# Editing an antibody Fv against a DUF4258 domain-containing protein

A tryptophan, the only one in the sequence, sits on a strand at the binding site of this target, a DUF4258 domain-containing protein from Actinomycetes. The site also includes an aspartate-rich turn and a helix offering both acidic and hydrophobic side chains.

Target sequence: MVMDSYLFVEKTYENLATSGIPPLAVTDVLYSTPTVRRHFGSSLQVAGQDRDGAWLAVALVEDDDDDTYTVTGARHLDDDEIDAITRIIEKEER

Starting Fv: VH: QVQLVQSGAEVKKPGSSVKVSCKASGYTFTNYIANWVRQAPGQGLEWMGRVNIFKDITDYAEKFKKRVTITADKSTSTAYMELSSLRSEDTAVYYCARTSPAKYALAYWGQGTLVTVSS VL: EIVLTQSPDFQSVTPKEKVTITCSANSANSLRYWYQQKPDQSPKLWVHGTSNLASGVPSRFSGSGSGTDFTLTINSLEAEDAATYYCHHFDSGVWTFGGGTKVEIK

The predicted pose of the binder on its target:
């Protein structure tokens, strides 16, 4: 199993608490499929649904170690964002 | 305008089964979880189970696990709950409810379906 | 198994008085939701995330709590607030309701 490393630091937990998002929901999105992943330099955004129906965008920053990402926060997607994400997922599964 | 419209009231005999439908509109059906909750006359709310349509995952409350089947038909945007081996204590109003995208809250509810189990 | 205990089961309260409803769980670290239900109606989401009022909920309502103990408060009871209130718990794919608290106008 080849996996990126995802780090949850104290600031991560503070940001998730402010957003009302359990850390377990974030790990479920990061380790499950399907997701939409988008890189902008050292930034990574991962969008997906946890098993319990919450749709999240997770923000990550790549550390100096190439395979390590620090979770900086997460937010809930609105209905339009969810529709856009699921259209991308459906296209990729074909 | 999110709407959940349920099938009509039913009168059933003990030992039979009932299948209640919940037609969804005003949102992308496959993106949200459909939940089933019941309420016996004069009693509280009791969660029965759910289907995560997007991930194709079902979860049932332990009390109902052996008798309930929850399904969804993507082509008609309709969720179903089937309860078998009916008893008189299964007399209740059965609700479908959808989760909110931001929370695990049951933000949208159907109108309810009265199922009466009597001999 | 998660058990939610609501207190009281029933309150009859003079208009304009304060109402306090409690919900206690046998397990910590769970988000709390509150629903209002009037006779012959479907439940309505009332509070989410412990303290966030749902759209259209009057500011006389407030939610609070942490750990295992949560409250719903009506600072000054109005006639339209007579209803049954349910707390709701979600943990690890399991959804549990409290037994309900019926609030009536005295």
């Amino acid at each position: 199993m080849v996996m990126d490393s995802y780090l949850f630091v104290e600031k991560t937990y503070e940001n998730l608490a402010t957003s009302g998002i359990p850390p377990l929901a974030v790990t479920d999105v990061l380790y499950s499929t399907p997701t939409v992943r988008r890189h902008f330099g050292s930034s990574l955004q991962v969008a997906g649904q946890d098993r319990d129906g919450a749709w999240l965008a997770v923000a990550l920053v790549e550390d100096d170690d190439d395979d390590t990402y620090t979770v900086t926060g997460a937010r809930h997607l609105d209905d339009d964002e969810i529709d856009a994400i699921t259209r991308i997922i459906e296209k990729e599964e074909r | 305008q999110v709407q959940l419209v349920q099938s009509g009231a039913e009168v059933k005999k003990p030992g039979s089964s009932v299948k209640v439908s919940c037609k969804a509109s005003g949102y992308t059906f496959t993106n949200y979880i459909a939940n089933w909750v019941r309420q016996a006359p004069g009693q509280g709310l009791e969660w029965m189970g759910r289907v995560n349509i997007f991930k194709d995952i079902t979860d049932y409350a332990e009390k109902f696990k052996k008798r309930v089947t929850i399904t969804a038909d993507k082509s008609t945007s309709t969720a179903y709950m089937e309860l078998s081996s009916l008893r008189s204590e299964d007399t209740a109003v059965y609700y479908c409810a959808r989760t909110s995208p931001a929370k695990y809250a049951l933000a949208y509810w159907g109108q309810g379906t009265l199922v009466t189990v009597s001999s | 198994e998660i058990v939610l205990t609501q207190s009281p089961d029933f309150q009859s309260v003079t208009p304009k008085e304060k109402v306090t409803i409690t919900c206690s769980a046998n397990s910590a670290n769970s988000l709390r939701y509150w629903y209002q239900q009037k006779p012959d109606q479907s439940p309505k989401l009332w509070v989410h995330g412990t303290s966030n009022l749902a759209s259209g909920v009057p500011s006389r309502f407030s939610g609070s709590g942490s750990g295992t103990d949560f409250t719903l408060t009506i600072n000054s009871l109005e006639a339209e607030d007579a209803a049954t209130y349910y707390c709701h718990h979600f943990d690890s794919g399991v959804w549990t309701f409290g037994g309900g608290t019926k609030v009536e106008i005295k």

HC and LC mark the binder's heavy and light chains, each numbered sequentially rather than by an antibody scheme. All structures here were modeled, and every binding outcome is a prediction from them, not a measurement.

At the start, HC CDR-H1 lay against the helix, CDR-H2 reached target Gln49 and Trp55, and CDR-H3 touched target Asp50 and His76. Both chains contacted target Asp52 in the turn.

## Trial 1: HC Tyr32Phe/Tyr104Ser

Predicted binding by the HC Tyr32Phe/Tyr104Ser variant trailed that of the starting design. In CDR-H1, Phe32 still packed against target Ile82 but lacked the hydroxyl that had hydrogen-bonded to Asp79. In CDR-H3, Tyr104 had bonded to target Asp50 and covered Pro22, Asp52 and Ala54, whereas the short serine only grazed the last two. New hydrogen bonds elsewhere apparently did not compensate, and either edit could have been responsible.

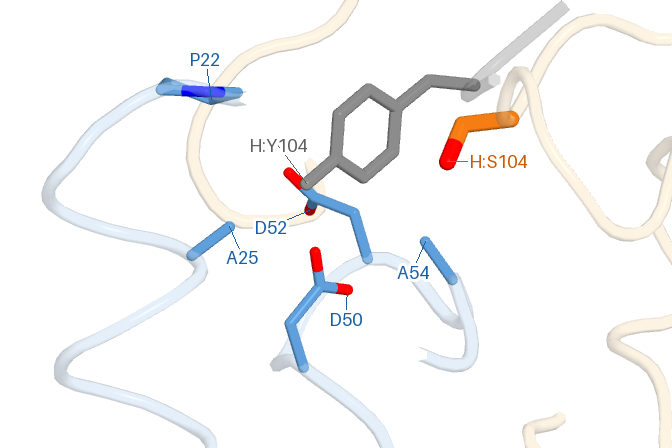
HC Tyr104Ser near target Pro22, Asp50, Asp52 and Ala54, with the old side chain gray, the new one orange and target residues blue. Here and below, any dashes link polar atoms that lie close in one sampled model; the description keeps to bonds found in a majority of the models.

## Trial 2: HC Pro101Ser

Carrying HC Pro101Ser, the binder was essentially unchanged in predicted binding. This CDR-H3 proline had only brushed the target around Asp79 and Ile82. Serine added a hydrogen bond to target Asp79, but such bonds often do little more than replace those made with water. The starting design stayed.

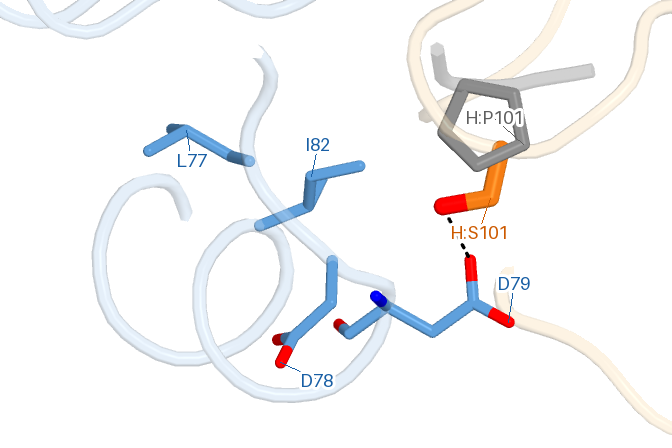
HC Pro101Ser beside target Leu77, Asp78, Asp79 and Ile82.

## Trial 3: LC Val94Gln

The binder bearing LC Val94Gln was predicted to perform like the starting design. Neither residue made steady target contact from this CDR-L3 position, so the added polarity had nothing to engage. The edit was not kept.

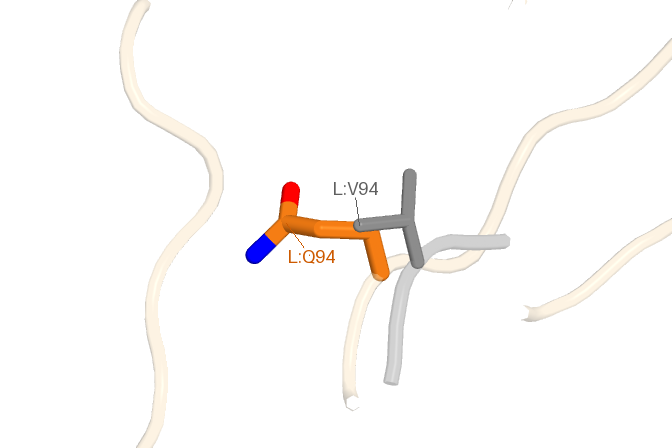
LC Val94Gln, with no target residue close enough to draw.

## Trial 4: HC Ile53Pro

From what the model said, HC Ile53Pro likely enhanced binding. Neither residue had steady target contact, so the effect was probably indirect. Proline restricts the backbone and may have steadied CDR-H2 between the contacting residues Asn52 and Phe54.

The hydrogen bond to the target Arg51 backbone passed from HC Asn52 to HC Arg50, and HC Pro101 settled against target Ile82, while some packing on target Gln49 and Asp52 was lost. This became the best design so far.

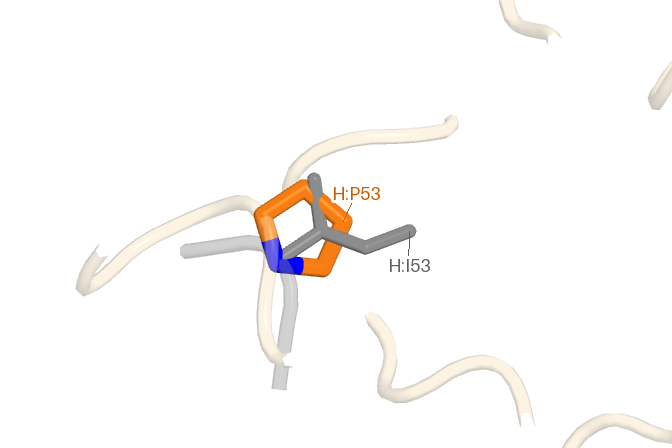
HC Ile53Pro, with no target residue near enough to appear.

## Trial 5: HC Lys55Leu

Given HC Lys55Leu, predicted binding dropped sharply from the best design so far. The CDR-H2 lysine had hydrogen-bonded to the backbone of target Gln49. Leucine has no side-chain donor and only skimmed target Pro34 and Gln49, and HC Arg50 also lost its bond to the target Arg51 backbone. A long, positive donor seemed better suited to this acidic target, so lysine stayed.

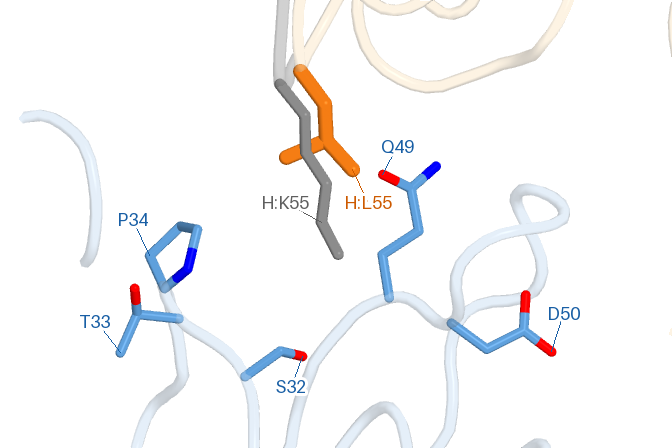
HC Lys55Leu near target Pro34, Gln49 and Asp50.

## Trial 6: HC Tyr32Leu

Modeled binding by the HC Tyr32Leu variant fell short of the best design so far. Leucine gave up both the hydrogen bond to target Asp79 and the packing on Ile82, leaving only glancing contacts. Tyrosine, which was retained, probably suited this part of the helix because it offered a ring to the hydrophobic residue and a hydroxyl to the acidic one.

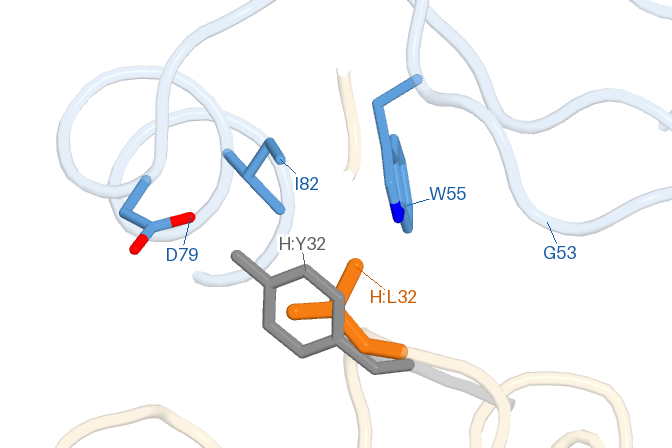
HC Tyr32Leu among target Gly53, Trp55, Asp79 and Ile82.

## Trial 7: HC Lys55Leu/LC Phe90Asn

Carrying HC Lys55Leu/LC Phe90Asn, the binder was severely impaired in predicted binding, and the pair was discarded. The bond to the target Gln49 backbone disappeared again. In CDR-L3, Phe90 had packed against target Asp52, while asparagine made no steady contact. Since HC Lys55Leu had caused a large drop by itself, the cost of the LC edit remained unclear.

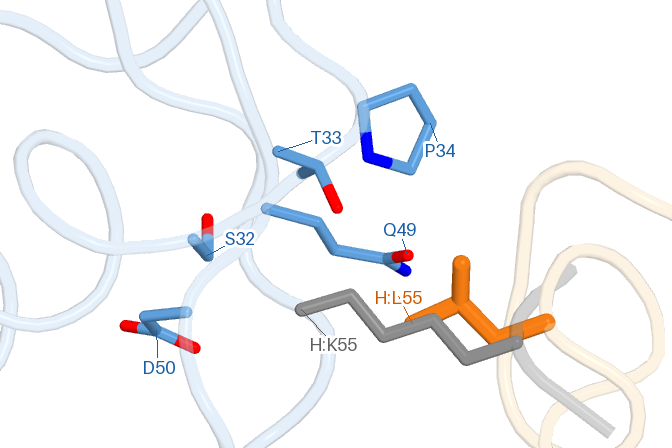
HC Lys55Leu with target Ser32, Thr33, Pro34, Gln49 and Asp50.

## Trial 8: HC Asn31Leu/Asn52Val/LC Ser92Val

The binder bearing HC Asn31Leu/Asn52Val/LC Ser92Val was predicted to underperform the best design so far by a wide margin, and was set aside. It could not be placed reliably on the target, so its contacts were unknown.

Previously, HC Asn31 had hydrogen-bonded to target Asp83, packed on Ile82 and Thr86, and bonded through its backbone to Trp55. HC Asn52 had bonded to target Gln49, while LC Ser92 only brushed Asp52. Replacing the amides with hydrocarbons was a plausible cause, though no edit was isolated.

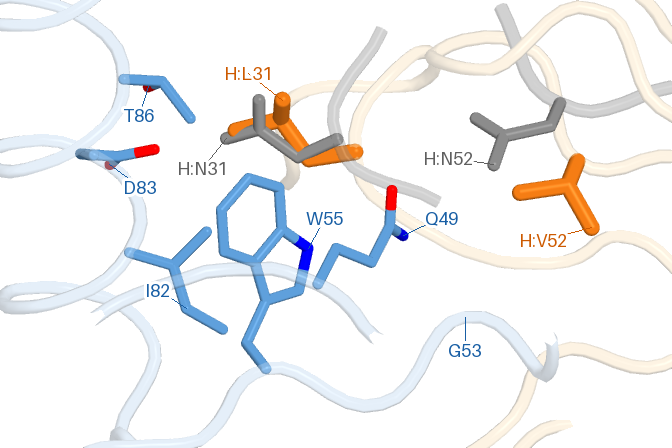
HC Asn31Leu/Asn52Val near target Gln49, Trp55, Ile82, Asp83 and Thr86.

## Trial 9: HC Asn31Val/Tyr32Asp/Arg50Pro

According to the model, HC Asn31Val/Tyr32Asp/Arg50Pro likely diminished binding greatly. No trustworthy binding orientation emerged, and the edits were dropped. They removed the side chains that had bonded to target Asp83 and Asp79, along with the salt bridge from HC Arg50 to target Asp52. The new aspartate might also have been repelled by the acidic helix, and proline might have distorted the start of CDR-H2.

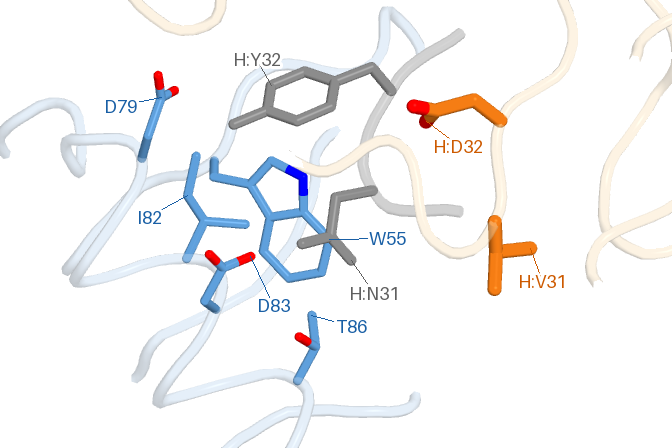
HC Asn31Val/Tyr32Asp, laid onto the earlier design's pose, near target Trp55, Asp79, Ile82 and Asp83.

## Trial 10: HC Arg50Phe/Pro101Asp/Tyr104Gly

With HC Arg50Phe/Pro101Asp/Tyr104Gly, expected binding fell steeply, and the variant was not kept. Its position on the target was too uncertain to read contacts from. Phenylalanine could not replace the salt bridge to target Asp52, and glycine had no side chain to bond to Asp50 or cover Ala54 and His76. Aspartate, replacing a proline that had rested on target Ile82, would have brought negative charge near Asp79. Any of these could have contributed.

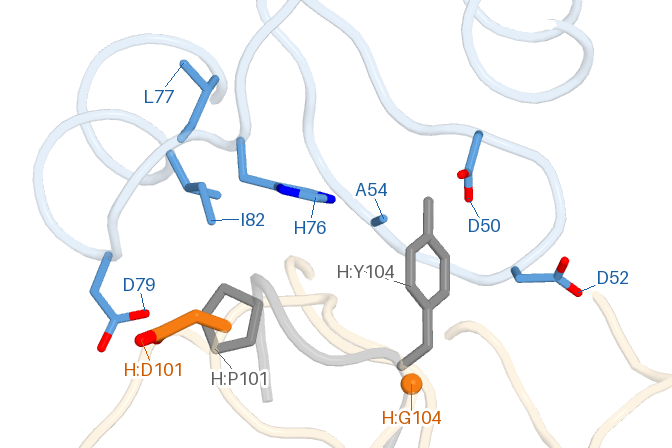
HC Tyr104Gly/Pro101Asp, overlaid on the earlier design's pose, with target Asp50, Asp52, His76, Asp79 and Ile82.

## Trial 11: HC Ile33Val/LC Asp91Gly

Predicted binding by the HC Ile33Val/LC Asp91Gly variant surpassed that of the best design so far, and both edits were carried forward. The contacts did not explain this. In CDR-H1, valine only grazed target Asp52 and Gly53, where isoleucine had packed, and CDR-H3 lost some packing too. LC position 91 made no steady contact before or after. Removing its negative charge may have eased repulsion from the acidic target, but the edits were not tested separately.

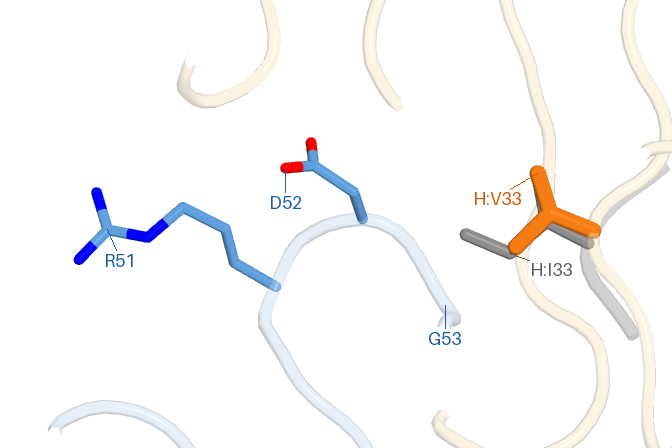
HC Ile33Val beside target Arg51, Asp52 and Gly53.

## Trial 12: HC Phe54Leu/LC Phe90Tyr

Carrying HC Phe54Leu/LC Phe90Tyr, the binder was weaker in predicted binding, so both phenylalanines stayed. HC Phe54 had filled a largely hydrophobic patch formed by target Pro34, Gln49, Trp55, Thr86 and Ile89. Leucine held only Trp55, and neighboring HC Lys55 lost its bond to the target Gln49 backbone. LC Tyr90 preserved the packing on target Asp52, which made the HC edit the likelier cause, though not an established one.

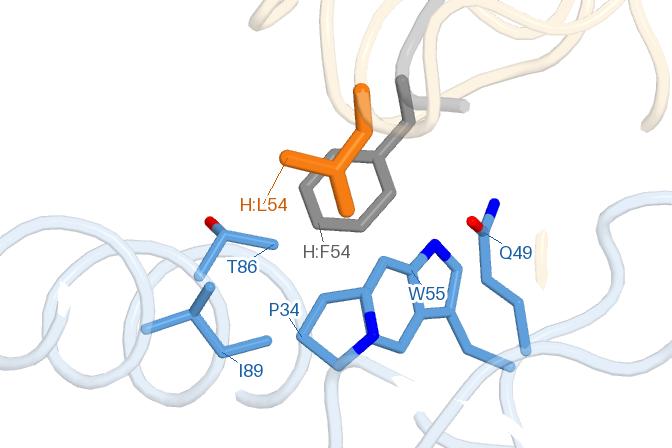
HC Phe54Leu against target Pro34, Gln49, Trp55, Thr86 and Ile89.

## Trial 13: HC Asn52Gln

The binder bearing HC Asn52Gln underperformed the best design so far in the model, and asparagine was retained. The longer amide left target Gln49 and bonded instead to the backbone of Arg51 and Gly53. Meanwhile, HC Arg50 and Lys55 lost their own bonds to the target backbone. One extra methylene seemed enough to upset the CDR-H2 network.

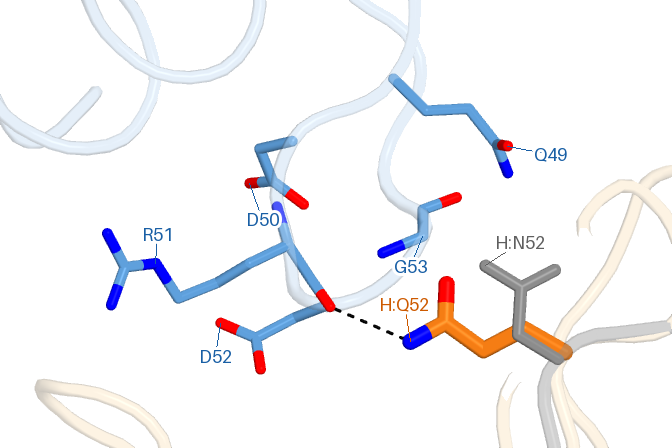
HC Asn52Gln alongside target Gln49, Arg51, Asp52 and Gly53.

## Trial 14: LC Ser30Tyr

Going by the model, LC Ser30Tyr likely had no effect on binding. This CDR-L1 serine had no steady target contact, and tyrosine just reached target Pro22, probably burying too little surface to matter. The edit was left out.

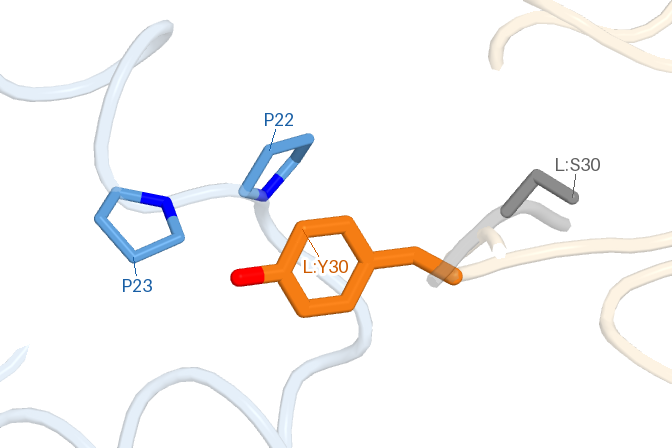
LC Ser30Tyr near target Pro22 and Pro23.

## Trial 15: HC Pro101Ser/Ala102Lys/Lys103Gly

Given HC Pro101Ser/Ala102Lys/Lys103Gly, predicted binding rose, making this the best design so far. The contacts offered no clear reason. Ser101, like the proline, only skimmed the target around Asp79. Lys102 lost the backbone hydrogen bond that alanine had made to target His76. Gly103 brushed target Ala54 and His76, where lysine had made no steady contact.

Shifting the positive charge or loosening the backbone may have helped CDR-H3 fit this acidic surface. HC Pro101Ser alone had been neutral in an earlier design, but credit here belonged to the set.

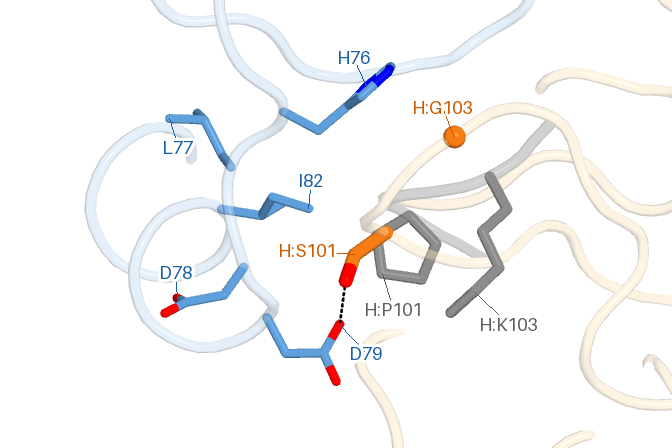
HC Pro101Ser/Lys103Gly near target His76, Leu77, Asp78, Asp79 and Ile82.

## Trial 16: LC Ser30Tyr/Ser92Asp

Computed binding by the LC Ser30Tyr/Ser92Asp variant resembled that of the best design so far, and neither edit was adopted. Both positions lacked steady target contact before and after, which may explain why even the added negative charge was tolerated. LC Leu31 gained packing on target Pro22, while HC Phe54 lost it on Thr86.

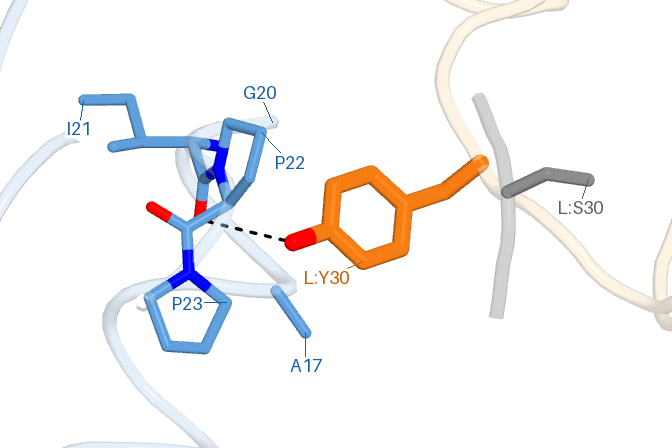
LC Ser30Tyr with target Gly20, Ile21, Pro22 and Pro23.

## Trial 17: HC Lys55Leu

Carrying HC Lys55Leu, the binder was impaired in predicted binding relative to the best design so far. Lysine had both packed against target Gln49 and bonded to its backbone, whereas leucine made only faint contact with Pro34 and Gln49. The drop was less severe than in trial 5, but again pointed to a need for a donor here. Lysine stayed.

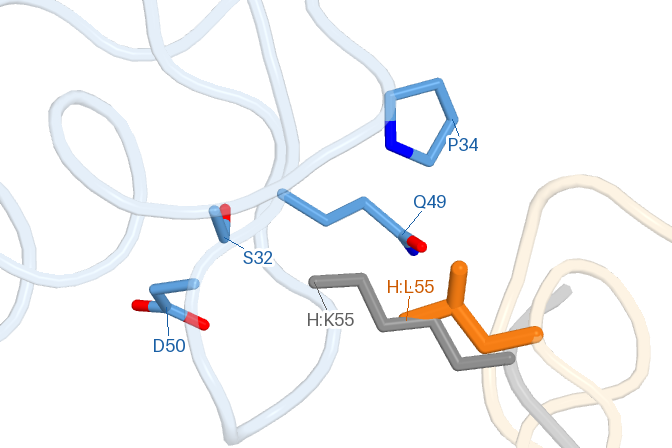
HC Lys55Leu beside target Ser32, Pro34, Gln49 and Asp50.

## The final design and what the target wants

The overall best design came from trial 15 and carried HC Ile33Val/Ile53Pro/Pro101Ser/Ala102Lys/Lys103Gly and LC Asp91Gly. It was predicted to bind far better than the start, with a confidently modeled interface.

Final Fv: VH: QVQLVQSGAEVKKPGSSVKVSCKASGYTFTNYVANWVRQAPGQGLEWMGRVNPFKDITDYAEKFKKRVTITADKSTSTAYMELSSLRSEDTAVYYCARTSSKGYALAYWGQGTLVTVSS VL: EIVLTQSPDFQSVTPKEKVTITCSANSANSLRYWYQQKPDQSPKLWVHGTSNLASGVPSRFSGSGSGTDFTLTINSLEAEDAATYYCHHFGSGVWTFGGGTKVEIK

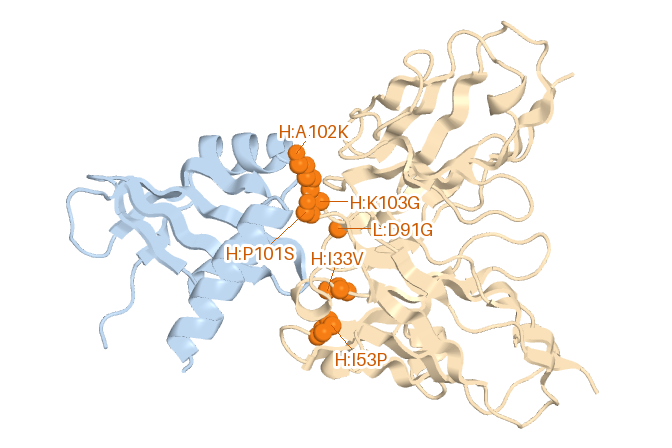
The whole final complex, with the target pale blue, the binder pale orange and side chains that differ from the start as orange spheres.

The predictions favored hydrogen-bond donors and aromatic rings, mostly on HC. Along the helix, that meant small polar residues, HC Thr28 and Asn31, for target Asp83, and HC Tyr32 to span Asp79 and Ile82. The patch around target Trp55 appeared to want the full ring of HC Phe54. Target Gln49 was best served by the short amide of HC Asn52 and the long donor of HC Lys55. At the turn, HC Arg50 paired with target Asp52, LC Phe90 packed against it, and HC Tyr104 bonded to Asp50.

Single edits supported HC positions 32, 52 and 55 most directly, while the other assignments rested on contacts or combined edits. The predictions argued against swapping these donors for hydrocarbons, shrinking the aromatics or lengthening HC Asn52, and possibly against adding acids near the target's aspartates. They favored keeping those contacts and adjusting the shape and charge of the surrounding loops.